User: How can a helical binder cover a β-sheet face where greasy side chains lie among charged and polar ones? The target is an S-adenosylmethionine decarboxylase related protein.

Target: MKQMTANHLTDAEVIAEFKKDDCWGLCTSIDLKECDPATIRDAEKIHQFVLELADLIDMKRFGEPQIIHFGPNERVAGYSMTQLIETSLLSAHFANDTNAAYIDIFSCKEYAPSVAAEFCRKFFGAKRMNNTVFFRSI

Starting binder: LERLRKVIALLKMALAIVQDLYAQATDSEDRKALMKRINLYQFIIGGLEEQLAFEEAEEAARRHHH

Modelled complex:
Amino acid sequence: MKQMTANHLTDAEVIAEFKKDDCWGLCTSIDLKECDPATIRDAEKIHQFVLELADLIDMKRFGEPQIIHFGPNERVAGYSMTQLIETSLLSAHFANDTNAAYIDIFSCKEYAPSVAAEFCRKFFGAKRMNNTVFFRSI
Amino acid sequence: LERLRKVIALLKMALAIVQDLYAQATDSEDRKALMKRINLYQFIIGGLEEQLAFEEAEEAARRHHH
Repeated sequence: MKQMTANHLTDAEVIAEFKKDDCWGLCTSIDLKECDPATIRDAEKIHQFVLELADLIDMKRFGEPQIIHFGPNERVAGYSMTQLIETSLLSAHFANDTNAAYIDIFSCKEYAPSVAAEFCRKFFGAKRMNNTVFFRSI
Repeated sequence: LERLRKVIALLKMALAIVQDLYAQATDSEDRKALMKRINLYQFIIGGLEEQLAFEEAEEAARRHHH
């Protein structure tokens, strides 16, 4: 069994490892810090983000993005986004208090995790990013 | 209100996936990070379920007047 986390691999190596064996999921968890405050508070920009991310990872969306402002709980107040994609799921949560974003790509299909993560960082103008790539086994 | 139910269902799927990753993880730092993510999802789901219960009660009250 290969190591569950794949952060030591290039995107090409991740895709190759995903295709080799009994992995049925490729998951990327992306933590953004010091995001642009205006962007994470703008539902229209978050909607655009979802369209662009799905296109970037070549995954068909099922229905429209669901973007809900979660509050009045100040600890995690901000937008929550969910998007069902073909055999996969996108999730994002934005914390207004800290200008942070927590983005997850849960996929049963290969994609380039580092390309996706850098897109997320650039879109929200984050000064710091931490991402973890996981293989999900049966 | 159907939208809220749909969002809760999708977040529960996300939670189940993160819980599965946590069960597979053996590295202590990985488990710690995954547990923080589990706690985030549980907190958001809990808040939305409270909102759903409130809105369902409001809907039921309206039916008694119609």

Advisor: It needs to bury the greasy surface while giving polar groups partners to replace water. This binder lays two helices across the sheet. All structures and binding changes here are computed, not measured.

User: True or false: R3Y/D20W would outperform the starting binder.

Advisor: False, it is predicted to underperform. Binder Tyr3 gains contacts with target Ile67 and Ile68, but Trp20 cannot keep Asp20's salt bridge to target Arg136. The added aromatic surface may not repay the lost polar bonds.

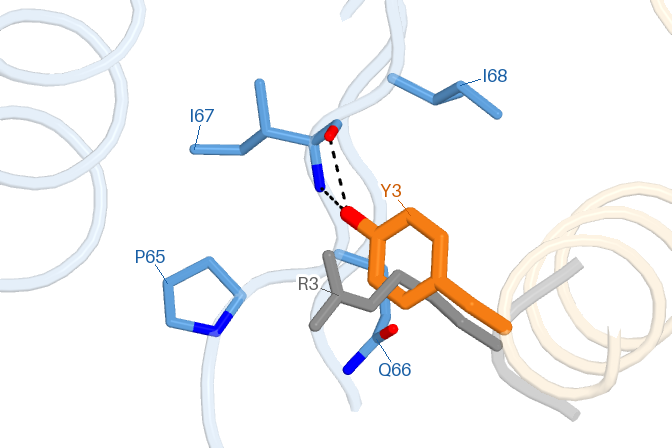
R3Y, old side chain gray and new orange, beside target Gln66, Ile67 and Ile68 in blue. These views use one predicted model apiece and draw its polar contacts as dashes; the text counts only contacts that most of the models share.

User: Tag K6N/I17E as better, worse or a tie.

Advisor: Far worse, by prediction. Binder Glu17 gains a salt bridge to target Arg136 but puts charge against Phe106, which probably prefers the original hydrocarbon. Contacts with target Met4 also fade. Binder Asn6 loses only a faint contact, though it could share the blame.

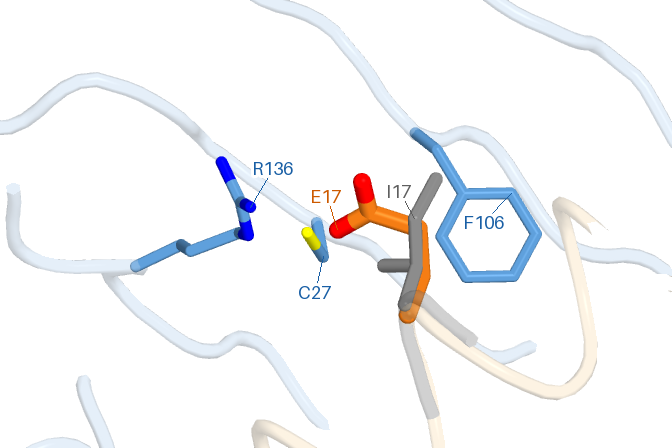
I17E beside target Cys27, Phe106 and Arg136.

User: Is Y41K likely to reinforce the interaction?

Advisor: No, it is expected to undermine it. Binder Tyr41 hydrogen-bonds to target Ser91 and Asp104 and rests against Ser91 and His93. Lysine finds polar bonds to all three, including a salt bridge, so the loss probably lies in the ring's packing.

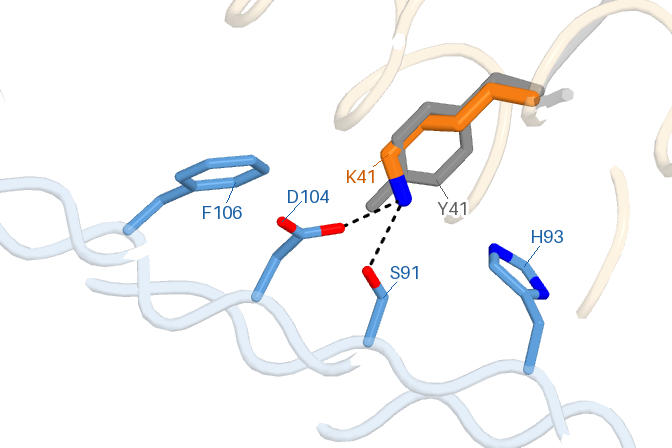
Y41K beside target Ser91, His93 and Asp104.

User: Would dropping A14I/R37V mean missing a better binder?

Advisor: No, predicted binding falls steeply. Binder Ala14 sits against target Phe106, while Arg37 pairs with target Asp31 and Asp104. The candidate cannot be placed reliably, so crowding and lost charge pairing are both only possibilities.

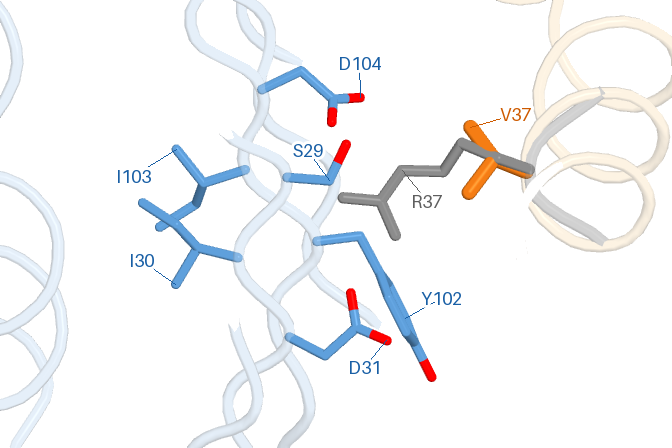
R37V overlaid on the earlier pose, near target Asp31 and Asp104.

User: True or false: S28E/A33Y would beat the starting binder.

Advisor: True, as modelled, and it becomes the working design. Binder Ala33 has no steady partner, whereas Tyr33 reaches target Ser29 and hydrogen-bonds to Asp31. Position 28 stays off the interface, making tyrosine the likelier contributor, though this pair does not separate them.

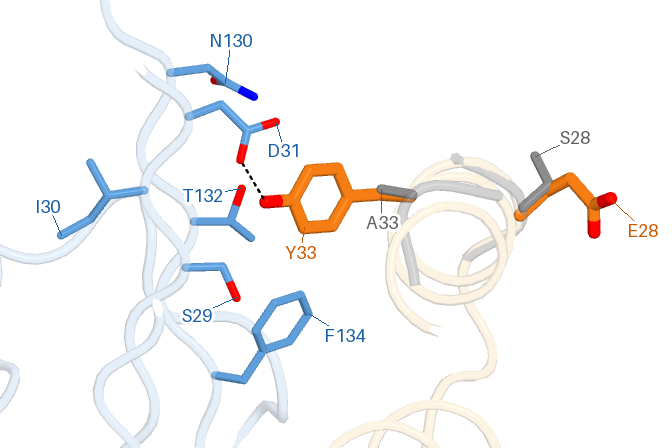
A33Y and S28E with target Ser29, Asp31 and Phe134.

User: Better, worse or a tie for L10G?

Advisor: Better in the prediction, so it is carried forward. Binder Leu10 lies against target Thr82 and Leu89, which glycine only grazes. Meanwhile binder Met13 meets target Leu84, and binder Gln24 regains target Met4. Removing bulk may let the helix settle differently, despite glycine's usual cost to helices.

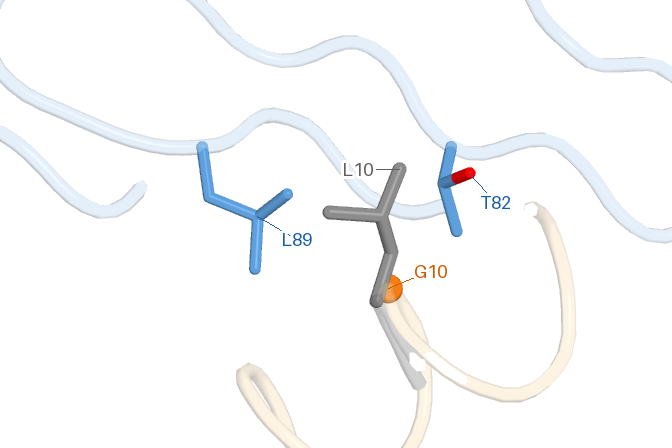
L10G beside target Thr82 and Leu89.

User: Is Y33N likely to strengthen the interaction?

Advisor: No, it is predicted to weaken it. Binder Tyr33 now touches target Ser29, Asp31 and Phe134, and asparagine holds none of them. This single mutation supports the tyrosine's value: a shorter polar group apparently lacks the reach.

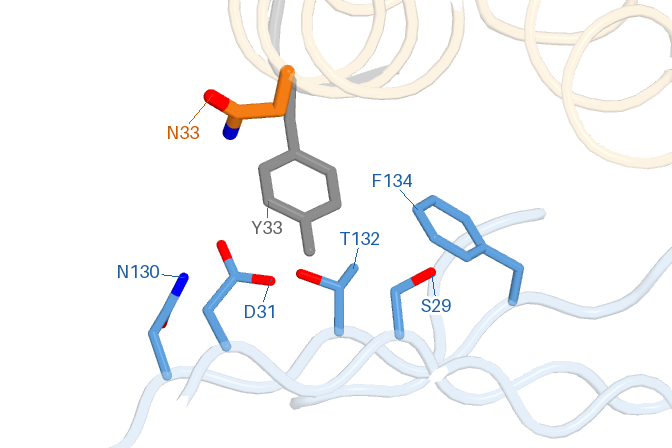
Y33N beside target Ser29, Asp31 and Phe134.

User: Would I miss a better binder by skipping D30S/Q51S?

Advisor: No, computed binding is about the same, and the working design stays. Both binder positions only skim the target before and after, position 30 near Thr5 and position 51 around the stretch from His69 to Pro72.

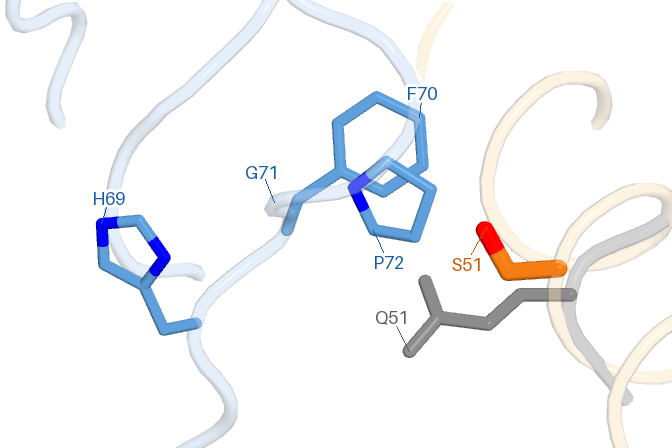
Q51S beside target His69, Phe70 and Pro72.

User: True or false: D20A/R37A would outperform the working design.

Advisor: False, it is predicted to do far worse. Alanines cannot supply the salt bridges from binder Asp20 to target Arg136, or from binder Arg37 to target Asp31 and Asp104. No trustworthy bound arrangement emerges, and either loss could matter.

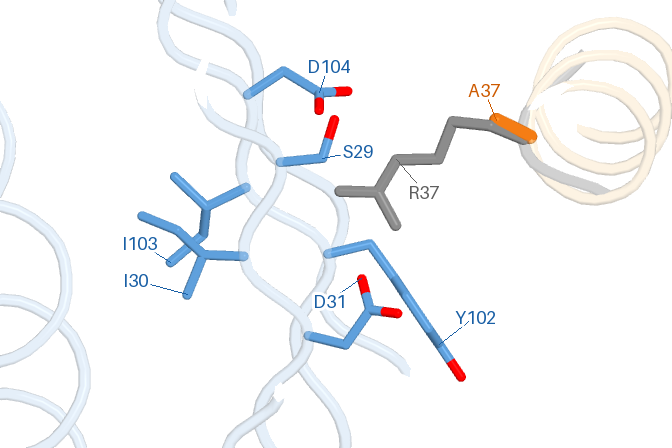
R37A overlaid on the earlier pose, near target Asp31 and Asp104.

User: How would you tag R3I/R37P?

Advisor: Far worse, as computed, with the binder's placement uncertain. Binder Arg3 only brushes the target at this stage. Proline removes Arg37's charge and probably distorts the second helix, making it the stronger suspect.

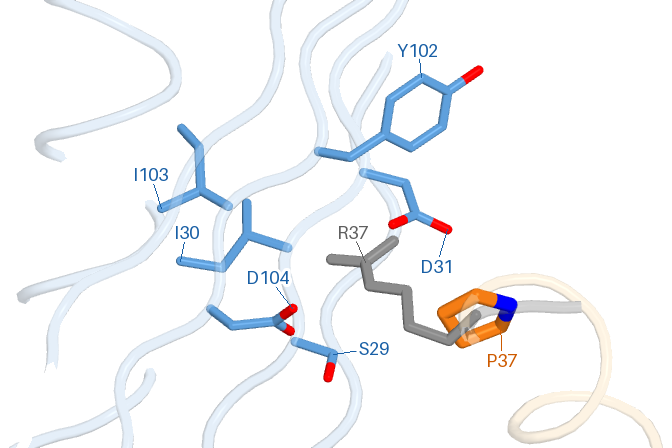
R37P overlaid on the earlier pose, near target Asp31, Tyr102 and Asp104.

User: Should Y33A/G46S reinforce the interaction?

Advisor: No, modelled binding weakens. Binder Ala33 gives up the ring contacts and the hydrogen bond to target Asp31, consistent with Y33N. Position 46 has no steady target partner as glycine or serine.

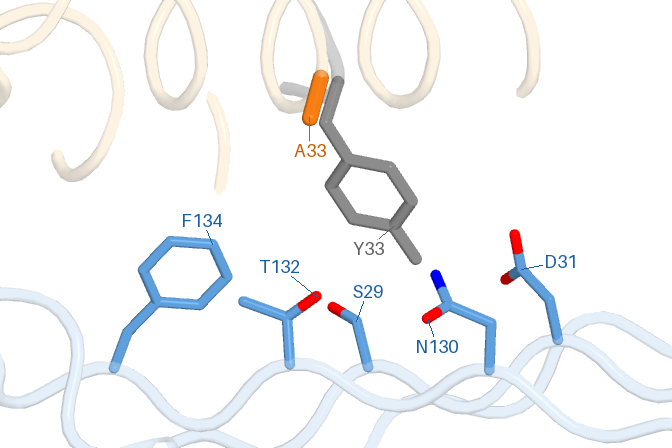
Y33A beside target Ser29, Asp31 and Phe134.

User: Would leaving out K6Q/Y33A cost me a better binder?

Advisor: No, predicted binding declines. Binder Gln6 adds a hydrogen bond to target Gln66, which Lys6 merely touches, but that apparently cannot offset losing Tyr33.

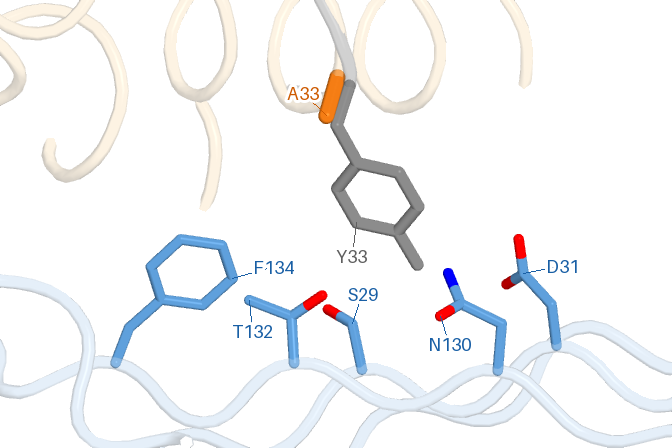
Y33A with target Ser29, Asp31 and Phe134.

User: True or false: L1N/I17M would outperform the working design.

Advisor: True, by prediction, and both mutations are kept. Binder Met17 retains isoleucine's contact with target Phe106 but leaves Arg136, while position 1 stays free of the target. Flexible methionine may suit the aromatic ring, but the contacts do not explain the gain.

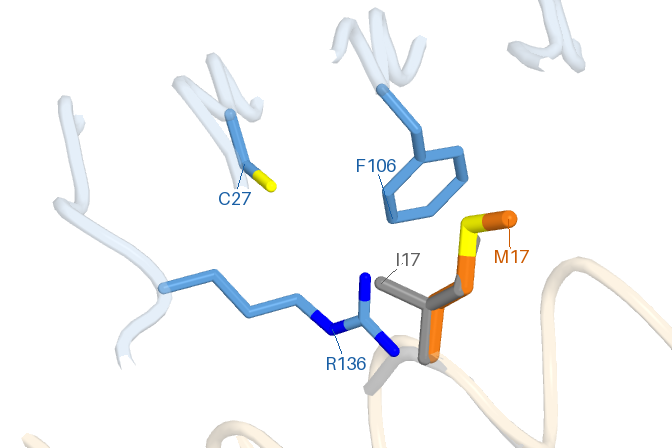
I17M beside target Cys27, Phe106 and Arg136.

User: Is L4G/R37M better, worse or a tie?

Advisor: Far worse in the prediction, with no dependable complex. Glycine removes the binder side chain resting on target Ile68. Methionine offers much of Arg37's length but no charge for the target's aspartates. Both could contribute.

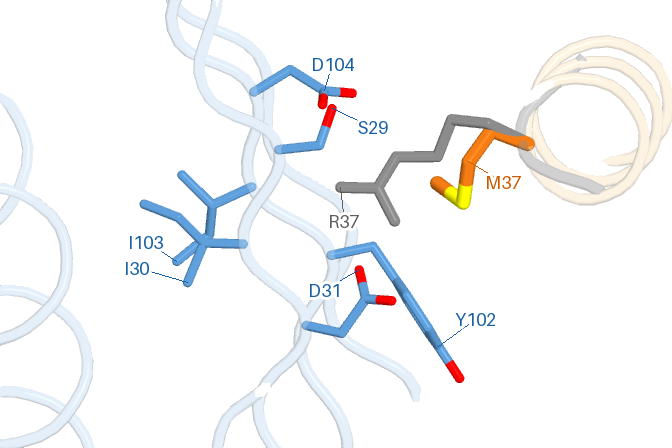
R37M overlaid on the earlier pose, near target Asp31 and Asp104.

User: Is L21S/L34M likely to reinforce binding?

Advisor: No, it is expected to undermine it severely. Binder Leu21 nestles among target Met4, Cys27, Phe134 and Arg136; serine keeps only Phe134, and nearby binder Gln24 loses its hydrogen bonds. Binder Met34 preserves leucine's contact with Phe134, so the emptied hydrophobic patch is the likelier cause.

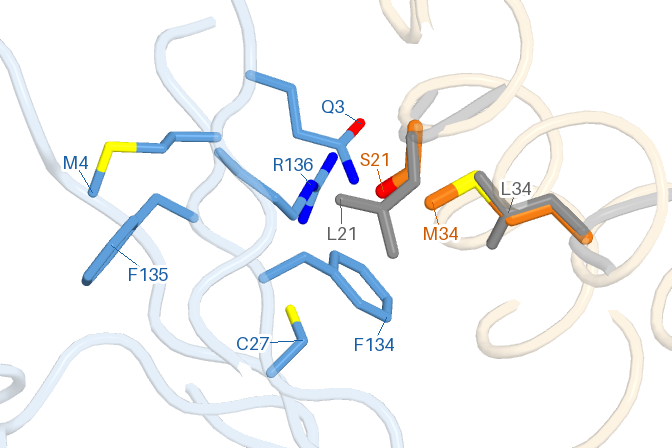
L21S and L34M with target Met4, Cys27, Phe134 and Arg136.

User: If I drop Q24A/G47I, do I miss a better binder?

Advisor: No, computed binding declines. Binder Gln24 hydrogen-bonds to the backbone of target Phe135 and Ser137, which alanine's side chain cannot do. Binder Ile47 gains contact with target Phe70, but binder Phe43 loses it, so the added bulk may just trade contacts.

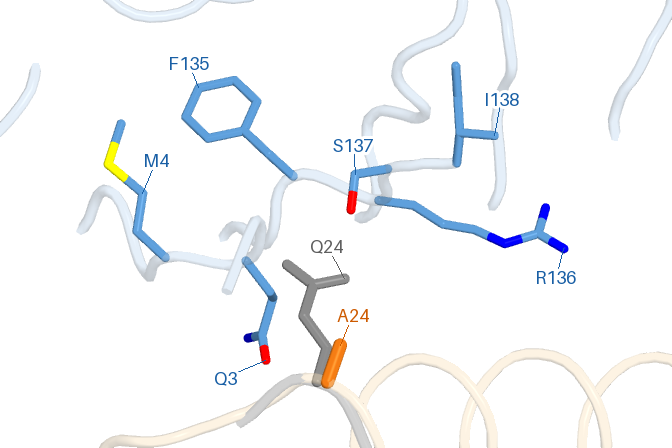
Q24A beside target Met4, Phe135 and Ser137.

User: True or false: R37N would beat the working design.

Advisor: False, predicted binding is far worse, and no reliable placement remains. This candidate isolates binder Arg37, which bridges target Asp31 and Asp104, lies along Tyr102 and hydrogen-bonds to the backbone of Ile30 and Ile103. Asparagine lacks both length and charge, a combination that no replacement tried here provides.

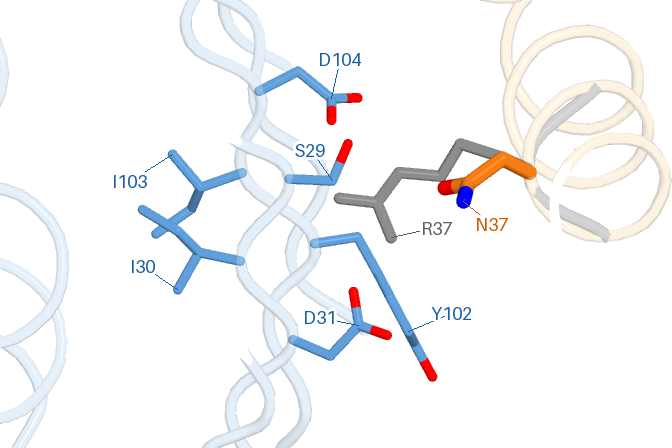
R37N overlaid on the earlier pose, near target Asp31, Tyr102 and Asp104.

User: Which tag fits R3K?

Advisor: A predicted tie, so arginine stays. Either binder residue leans on target Ile68, suggesting that their similar hydrocarbon stems serve equally well.

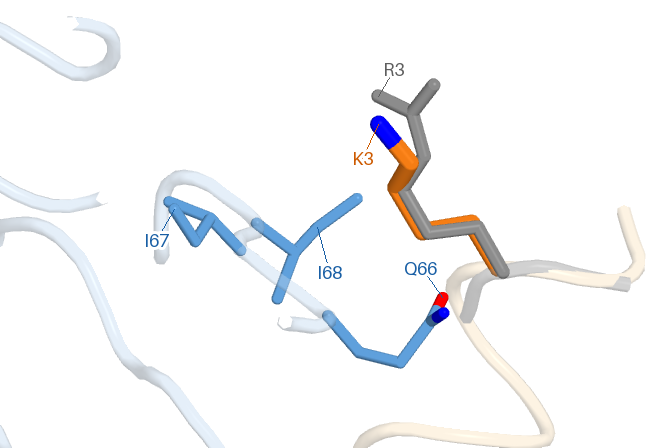
R3K beside target Gln66, Ile67 and Ile68.

User: Which design is best overall?

Advisor: The one carrying L1N/L10G/I17M/S28E/A33Y. It is predicted to bind far better than the start, with a confidently modelled interface.

Final binder: NERLRKVIAGLKMALAMVQDLYAQATDEEDRKYLMKRINLYQFIIGGLEEQLAFEEAEEAARRHHH

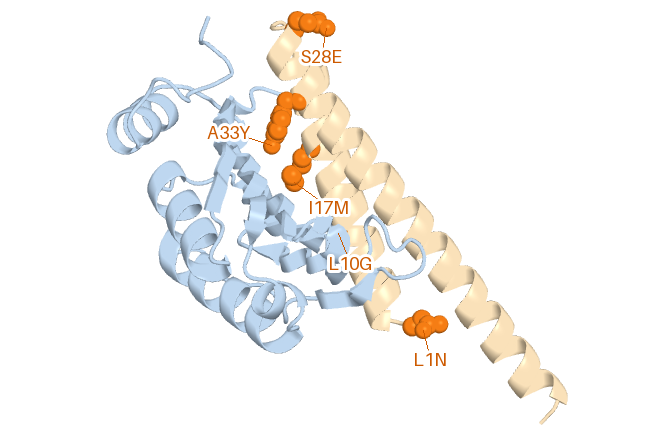
The final complex, target pale blue and binder pale orange, with changed side chains as orange spheres.

User: What does this target want from a binder?

Advisor: On the binder's second helix, the predictions favor arginine at 37 to engage target Asp31 and Asp104, flanked by tyrosines at 33 and 41 that combine ring packing with hydrogen bonds to those same aspartates.

On the first helix, where the evidence mostly comes from paired mutations, they favor leucine at 21, a nonpolar side chain such as methionine at 17, glutamine at 24 for the target's backbone, and probably aspartate at 20 for target Arg136. Glycine does better than leucine at 10, while positions 3, 30 and 51 tolerate some change.

They argue against replacing binder Arg37, shrinking Tyr33 or Leu21, swapping Tyr41 for lysine, or setting an acid against target Phe106. An added salt bridge does not by itself ensure better predicted binding.